The target is shikimate kinase, and its residues are numbered along this sequence: MAKHNSIYLVGPMGAGKSTIGRLLAKALGIPFVDSDKEIERKTGVSIPMIFEYEGEAGFRKREADAIADLTELNPVILATGGGAVLIPENRTRLSANGFIVYLHCPVDKQLERTHKDSNRPLIKTANPRQRLLELFELREPIYRQLADMVVDTGHTSSRTVVKQILRVFEKSPS
The starting design, a 70-residue minibinder numbered in the same way, is: HVSHAIRVDGDRAVLELFYGNLSVKIRFGIDKNGNPLASDRALKFLAEEMGFKSKKEAREFLKELVKEAQ

Predicted complex (target, then binder):
Amino acid sequence: MAKHNSIYLVGPMGAGKSTIGRLLAKALGIPFVDSDKEIERKTGVSIPMIFEYEGEAGFRKREADAIADLTELNPVILATGGGAVLIPENRTRLSANGFIVYLHCPVDKQLERTHKDSNRPLIKTANPRQRLLELFELREPIYRQLADMVVDTGHTSSRTVVKQILRVFEKSPS
Amino acid sequence: HVSHAIRVDGDRAVLELFYGNLSVKIRFGIDKNGNPLASDRALKFLAEEMGFKSKKEAREFLKELVKEAQ
Repeated sequence: MAKHNSIYLVGPMGAGKSTIGRLLAKALGIPFVDSDKEIERKTGVSIPMIFEYEGEAGFRKREADAIADLTELNPVILATGGGAVLIPENRTRLSANGFIVYLHCPVDKQLERTHKDSNRPLIKTANPRQRLLELFELREPIYRQLADMVVDTGHTSSRTVVKQILRVFEKSPS
Repeated sequence: HVSHAIRVDGDRAVLELFYGNLSVKIRFGIDKNGNPLASDRALKFLAEEMGFKSKKEAREFLKELVKEAQ
């Protein structure tokens, strides 16, 4: 199995994908990209606006297009949206092109970190804890199956998580 | 210090190593005789993480895990 030169971060909102991703990119001297930011760049509008006019289905189509483009970059650190792994095409592209790290985050930590984030339309409900639990139950098996590495970030600093990822990535069996 | 679990599905296997708050997968193939098809890079990583003295010991470890899983 050939060594990948790119790292792809998967996991729920609030797991630290952007923070950890930027730190990884700085340490490795390679670009950081974010699929949600790529969607906003290409459309010129916010994620909530895309959901408002095109719904979740429209967003997922744009997300798949962004992931297709971004996984063609090499080397790159890519942070993916929390739901990106739901689409089989996205899973195939991620598995083929990079070393996948699942950043696990307990629901209480997700809630604490994301309750004021207006760019997360799927969490804007009357019962955000219940919604996060639903997303977790749906997505967790997929994240675990897809990932080459799993890191629990709930009680571990971003700097420690970055060091753990770098140590494994630089020696990676994949 | 490192715990592990293996899953075998036909001619493919996944070994997962667990270290406190993280885990890492090593994916490898299995030939018709039950011998692991793992790269030198994967065997070196496994040897370092499990404390084996050689890639040969790591390969024998994988072979025994495959045998036990079947």
Every structure and every outcome described here is a computed prediction, and nothing was measured.

The first mutant carried F45L, a replacement in the binder's first helix. Its predicted affinity decreased greatly, so the starting design remained the best design so far. F45 had rested its aromatic ring against the target's K171 and P173. L45 only grazed V168, K171 and S172, and the binder's I26 also lost its contact with P173. Leucine is smaller and has no ring, which probably left this patch poorly covered.

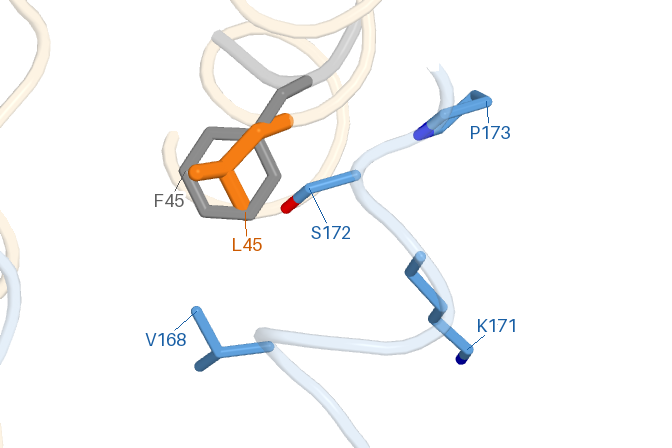
Close-up of F45L, with the old side chain in gray, the new one in orange and the target's V168, K171, S172 and P173 in blue. The close-ups each come from a single predicted structure, whose polar contacts are dashed; the discussion ignores those that don't recur across predictions.

The next mutant had I26V, in the binder's third strand. It ranked about the same as the starting design, which was kept. I26 had touched the target's P173, and V26 did too. Both side chains are greasy and branched, differing by a single carbon, so the slightly smaller one was probably enough for this contact.

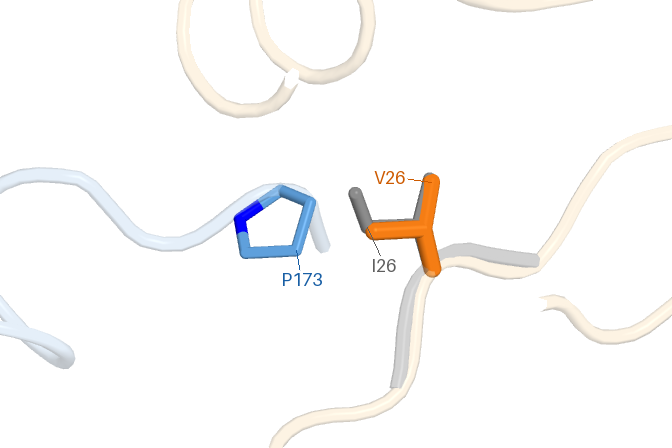
Close-up of I26V beside the target's P173.

Three replacements then came together: N21D in a loop, and R41K and E48K in the first helix. This mutant was far inferior by the score, and the starting design stayed in place. N21 had bonded the target's T156 and Q164 and, through both backbone and side chain, D152. D21 instead set a negative charge near the negative D152. E48 had formed a salt bridge with the target's K171, whereas K48 put two positive charges near each other. Repulsion at both places is a likely cause, but the three edits were not separated.

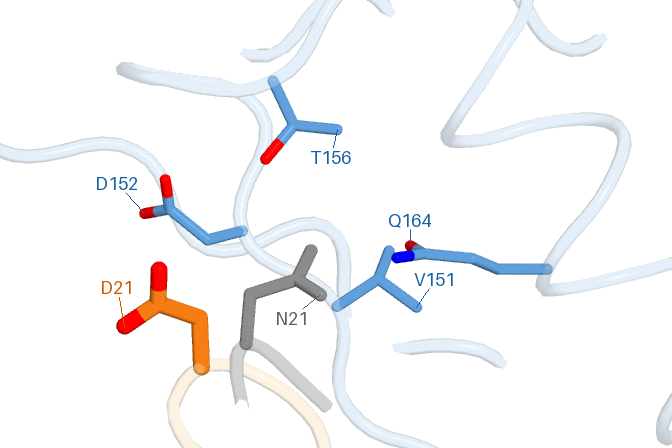
Close-up of N21D with the target's V151, D152, T156 and Q164.

Another triple mutant combined S39L, in a loop, with R41H and A42Y at the start of the first helix. In silico it performed about as well as the starting design, which was not replaced. H41 and Y42 both pressed against the target's P173, where A42 had made only light contact. In exchange, R41's contacts with K3 and S172 were gone, L22 lost M149, and I26 and F45 lost P173. The new aromatic contacts may simply have offset those losses.

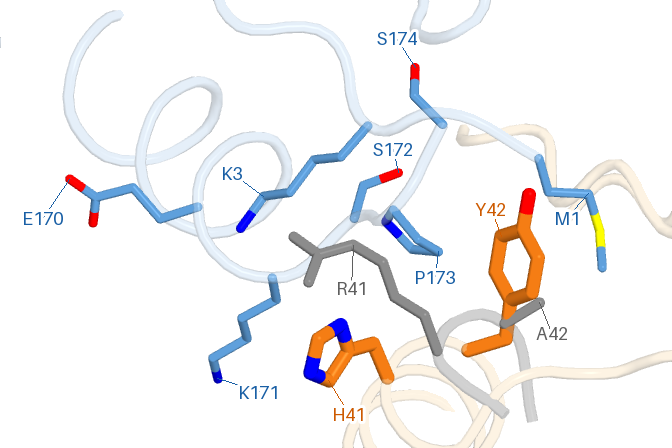
Close-up of R41H and A42Y with the target's M1, K3, E170, K171, S172, P173 and S174.

A42G was then tested alone in the first helix. This mutant outperformed the starting design in silico and became the best design so far. Position 42 touched the target only lightly before and after: A42 met P173, and G42 met S172 and P173. Elsewhere, R27 gained a hydrogen bond from its backbone to the target's S174, while I26 lost P173. Glycine has no side chain, so it may have let the two surfaces settle together more comfortably.

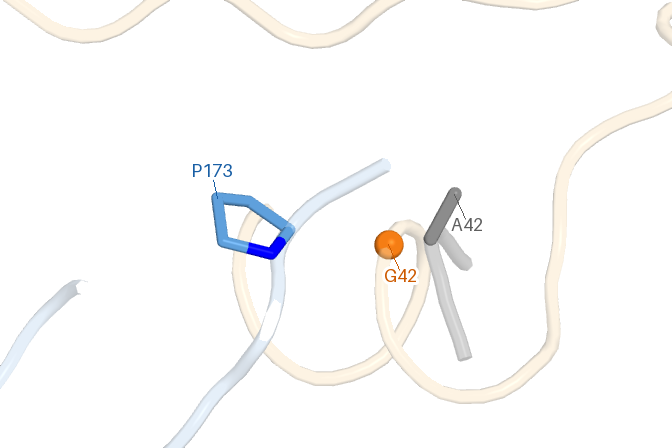
Close-up of A42G beside the target's P173.

With G42 in place, R41K was made on its own. The mutant ranked far worse, and the design with G42 was retained. R41 had lain against the target's S172. K41 kept that contact and added K171, but its charge now sat close to the positive K3. V24 lost P173, and R27 lost its backbone bond to S174. Arginine and lysine carry the same charge, so charge alone cannot explain the drop; arginine's larger, flatter end group may suit the site better.

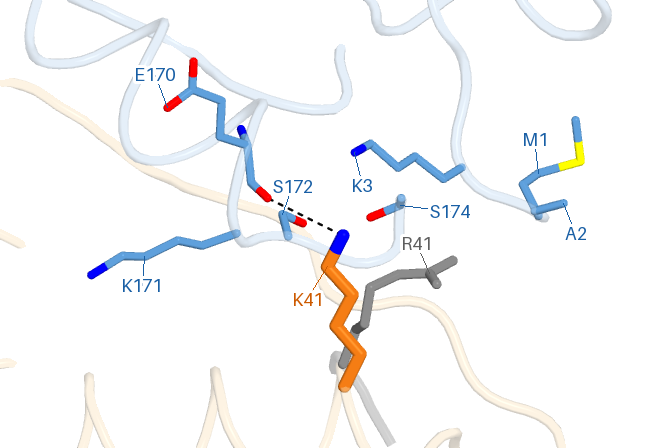
Close-up of R41K with the target's M1, A2, K3, E170, K171, S172 and S174.

The next mutant bore S39T, in the loop just before the first helix. It was superior by the score, and T39 was carried forward with G42. Both S39 and T39 made only slight contact with the target's P173 and S174, so the contacts do not account for the gain. Threonine keeps serine's hydroxyl and adds one methyl group, a small change.

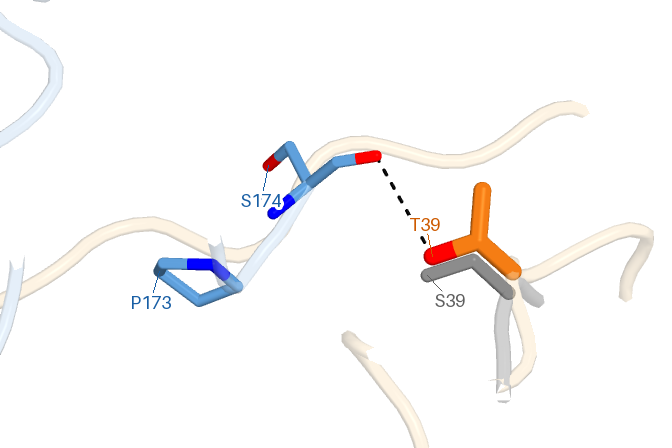
Close-up of S39T with the target's P173 and S174.

L22F followed, in the third strand. Predicted binding was essentially unchanged, and the best design so far kept L22. Leucine and phenylalanine both covered the target's M149, V151 and Q164, while R27 lost its backbone bond to S174. This mostly greasy patch seems to accept either a branched or an aromatic side chain.

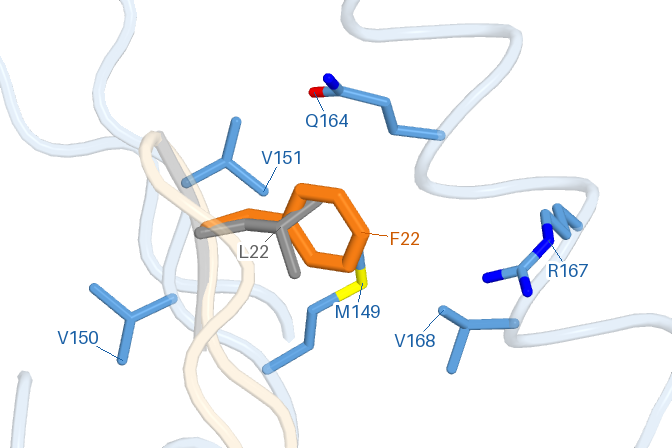
Close-up of L22F with the target's M149, V150, V151, Q164, R167 and V168.

R41K was made again, now in the design carrying both G42 and T39. The replacement was predicted to diminish binding, so R41 stayed. K41 actually touched more of the target than R41 had, reaching K171, S172 and P173 and bonding the backbone of S172 through its side chain. F45 also gained S172, though R27 lost its backbone bond to S174. The contacts as a whole do not explain the result; a longer list of them is no guarantee of a better score.

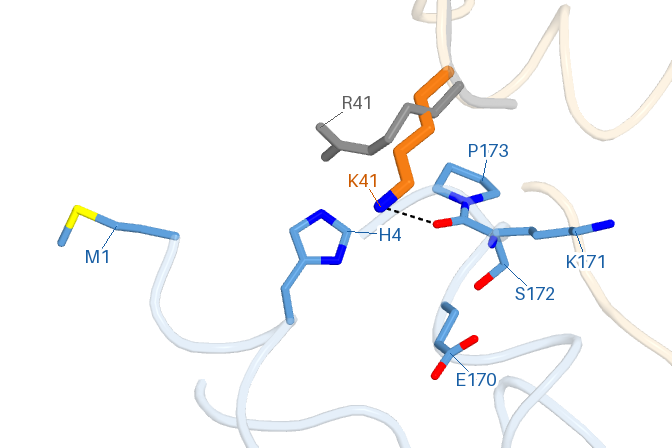
Close-up of R41K with the target's M1, H4, E170, K171, S172 and P173.

The same R41K was next combined with L22F and with L37K, in the fourth strand. This mutant ranked level with the best design so far, which was left unchanged. F22 covered the same three target residues as L22, and position 37 had no lasting contact with the target in either form. K41 came near the positive K3, and N21, K25 and R27 each lost a hydrogen bond. Since R41K alone had scored worse, its partners may have compensated for it, though nothing in the contacts shows how.

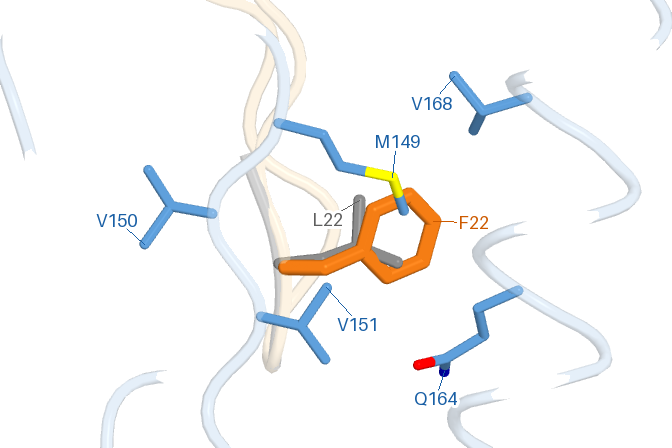
Close-up of L22F with the target's M149, V150, V151, Q164 and V168.

Another mutant joined K25R, in the third strand, to R41D and G42F, in the first helix. It underperformed the best design so far by a wide margin and was set aside. K25 had bonded the backbones of the target's R144, Q145 and A147 through its side chain; R25 kept only R144, although its backbone pairing with D148 survived. D41 gave up S172 and only skimmed P173, while F42 pressed on P173. The lost hydrogen bonds may have mattered, but no single edit can be blamed.

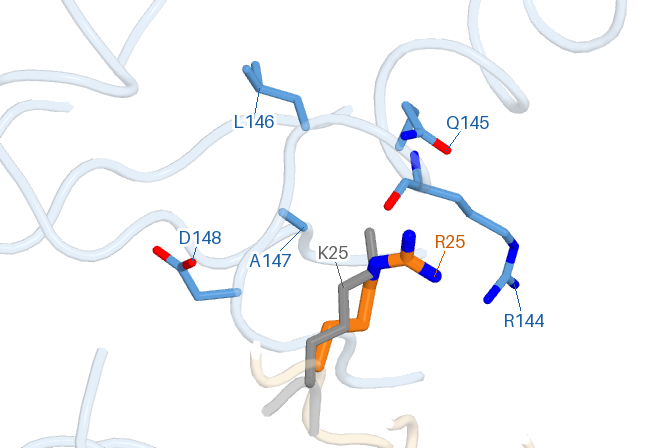
Close-up of K25R with the target's R144, Q145, L146, A147 and D148.

L22I, R41Y and E48D were then introduced together, the first in the third strand and the others in the first helix. Predicted affinity decreased, and the best design so far was unaltered. I22 held the same contacts as L22, and Y41 exchanged S172 for P173. D48 only lightly touched the target's K171, losing the salt bridge that E48 had made. Aspartate has the same charge as glutamate but is shorter, so insufficient reach is a plausible part of the cause, though not an isolated one.

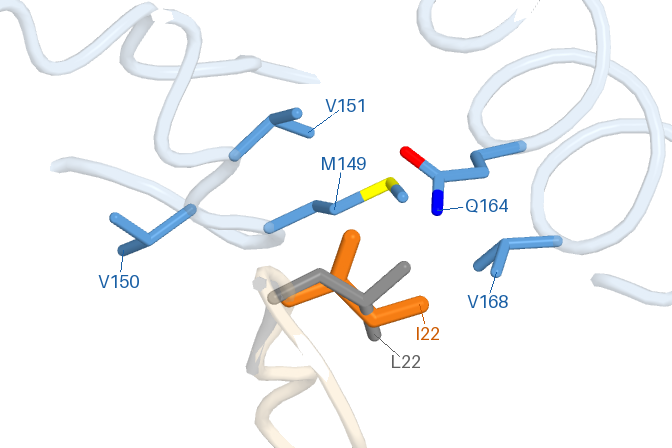
Close-up of L22I with the target's M149, V150, V151, Q164 and V168.

The next mutant united G20D, in a loop, with L22F and L37K. The trio was predicted to boost binding, and all three replacements were adopted. F22 again covered M149, V151 and Q164, while positions 20 and 37 had no lasting contact with the target before or after. N21 even lost its side-chain bond to the backbone of D152. The contacts therefore offer no explanation. L22F alone had changed little, so the gain probably depended on G20D, L37K or the combination.

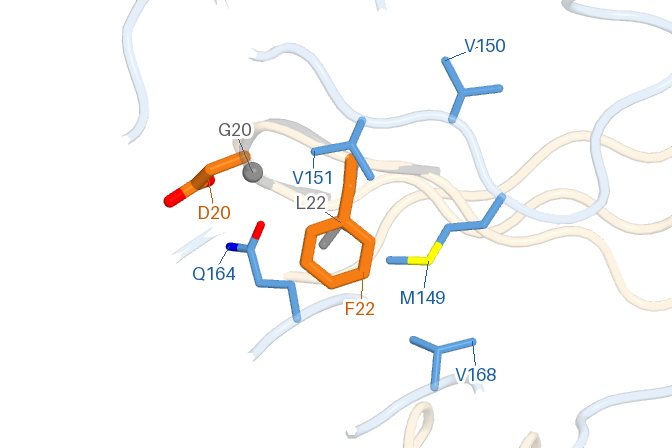
Close-up of L22F and G20D with the target's M149, V150, V151, Q164 and V168.

F22Q then put a polar side chain at that position in the third strand. The mutant scored about the same, and F22 was kept. Q22 still met the target's V151 and Q164 but lost M149. Around it, V24 moved from P173 to M149, K25 gained a backbone bond to S174, and I26 regained P173, while T39 lost its side-chain bond to the backbone of S174 and E49 its salt bridge with K171. These gains and losses may roughly cancel.

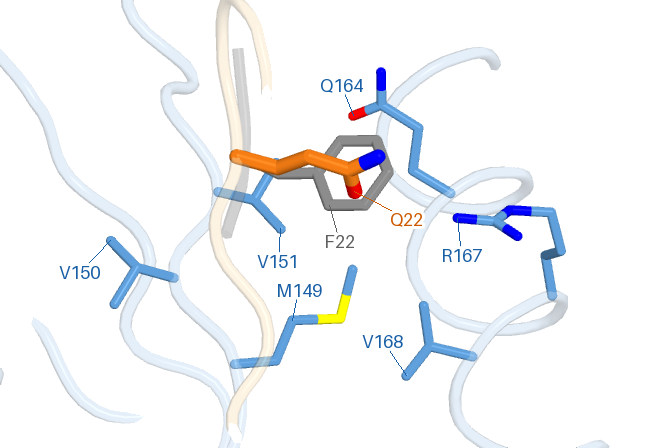
Close-up of F22Q with the target's M149, V150, V151, Q164, R167 and V168.

V24L, also in the third strand, was the last replacement. It ranked worse, so V24 remained. V24 had nestled against the target's V168 and P173; L24 kept V168 but exchanged P173 for F99. Nearby, R41 gained a bond to the backbone of E170, yet R27 and T39 each lost a side-chain bond to the target's backbone, and E48 lost its salt bridge with K171. The bulkier leucine probably disturbed a close fit.

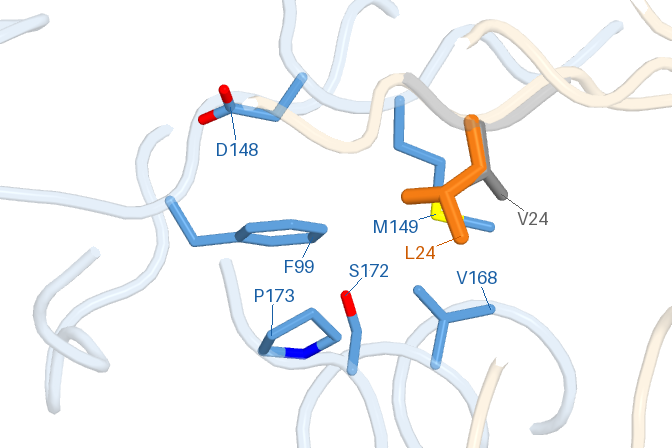
Close-up of V24L with the target's F99, D148, M149, V168, S172 and P173.

The best design overall was the one carrying G20D, L22F, L37K, S39T and A42G, and it ranked far better than the starting design. Its sequence is: HVSHAIRVDGDRAVLELFYDNFSVKIRFGIDKNGNPKATDRGLKFLAEEMGFKSKKEAREFLKELVKEAQ

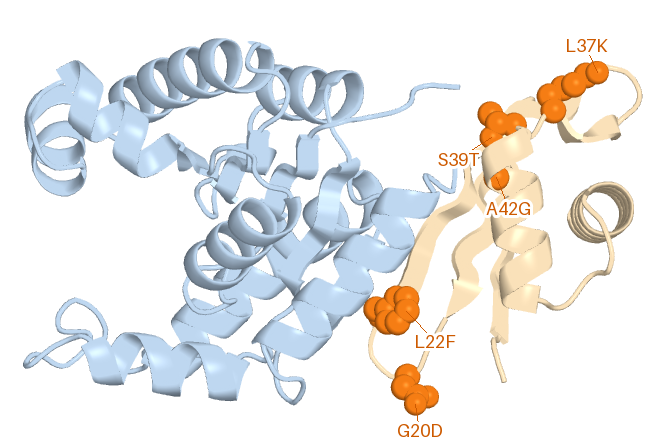
The whole final complex, with the target in pale blue, the binder in pale orange and the side chains that differ from the starting design as orange spheres.

For this target, the predictions favor a binder whose third strand pairs backbone to backbone with the target's D148, V150 and D152, and whose first helix covers K171 to P173. On the helix, F45 should stay aromatic, since leucine was far worse. R41 is better than lysine when changed alone, though some combinations tolerated lysine or histidine. G42 improved on alanine, and larger residues there appeared only in groups that gave no gain. In the loop before the helix, T39 was better than serine.

Along the strand, V24 should stay compact, position 26 accepts isoleucine or valine, and position 22 tolerates leucine, phenylalanine or glutamine.

Charge should complement the target. In the final model, E48 and E49 face the basic K171 and R167, and R27 faces the acidic D148. An acid near D152 or a lysine at position 48 is best avoided, as is shortening E48, although those edits were tested only in groups. N21 and K25 appear valuable for their hydrogen bonds, with the same caution. D20 and K37 lie away from the lasting contacts, and their separate value remains unknown.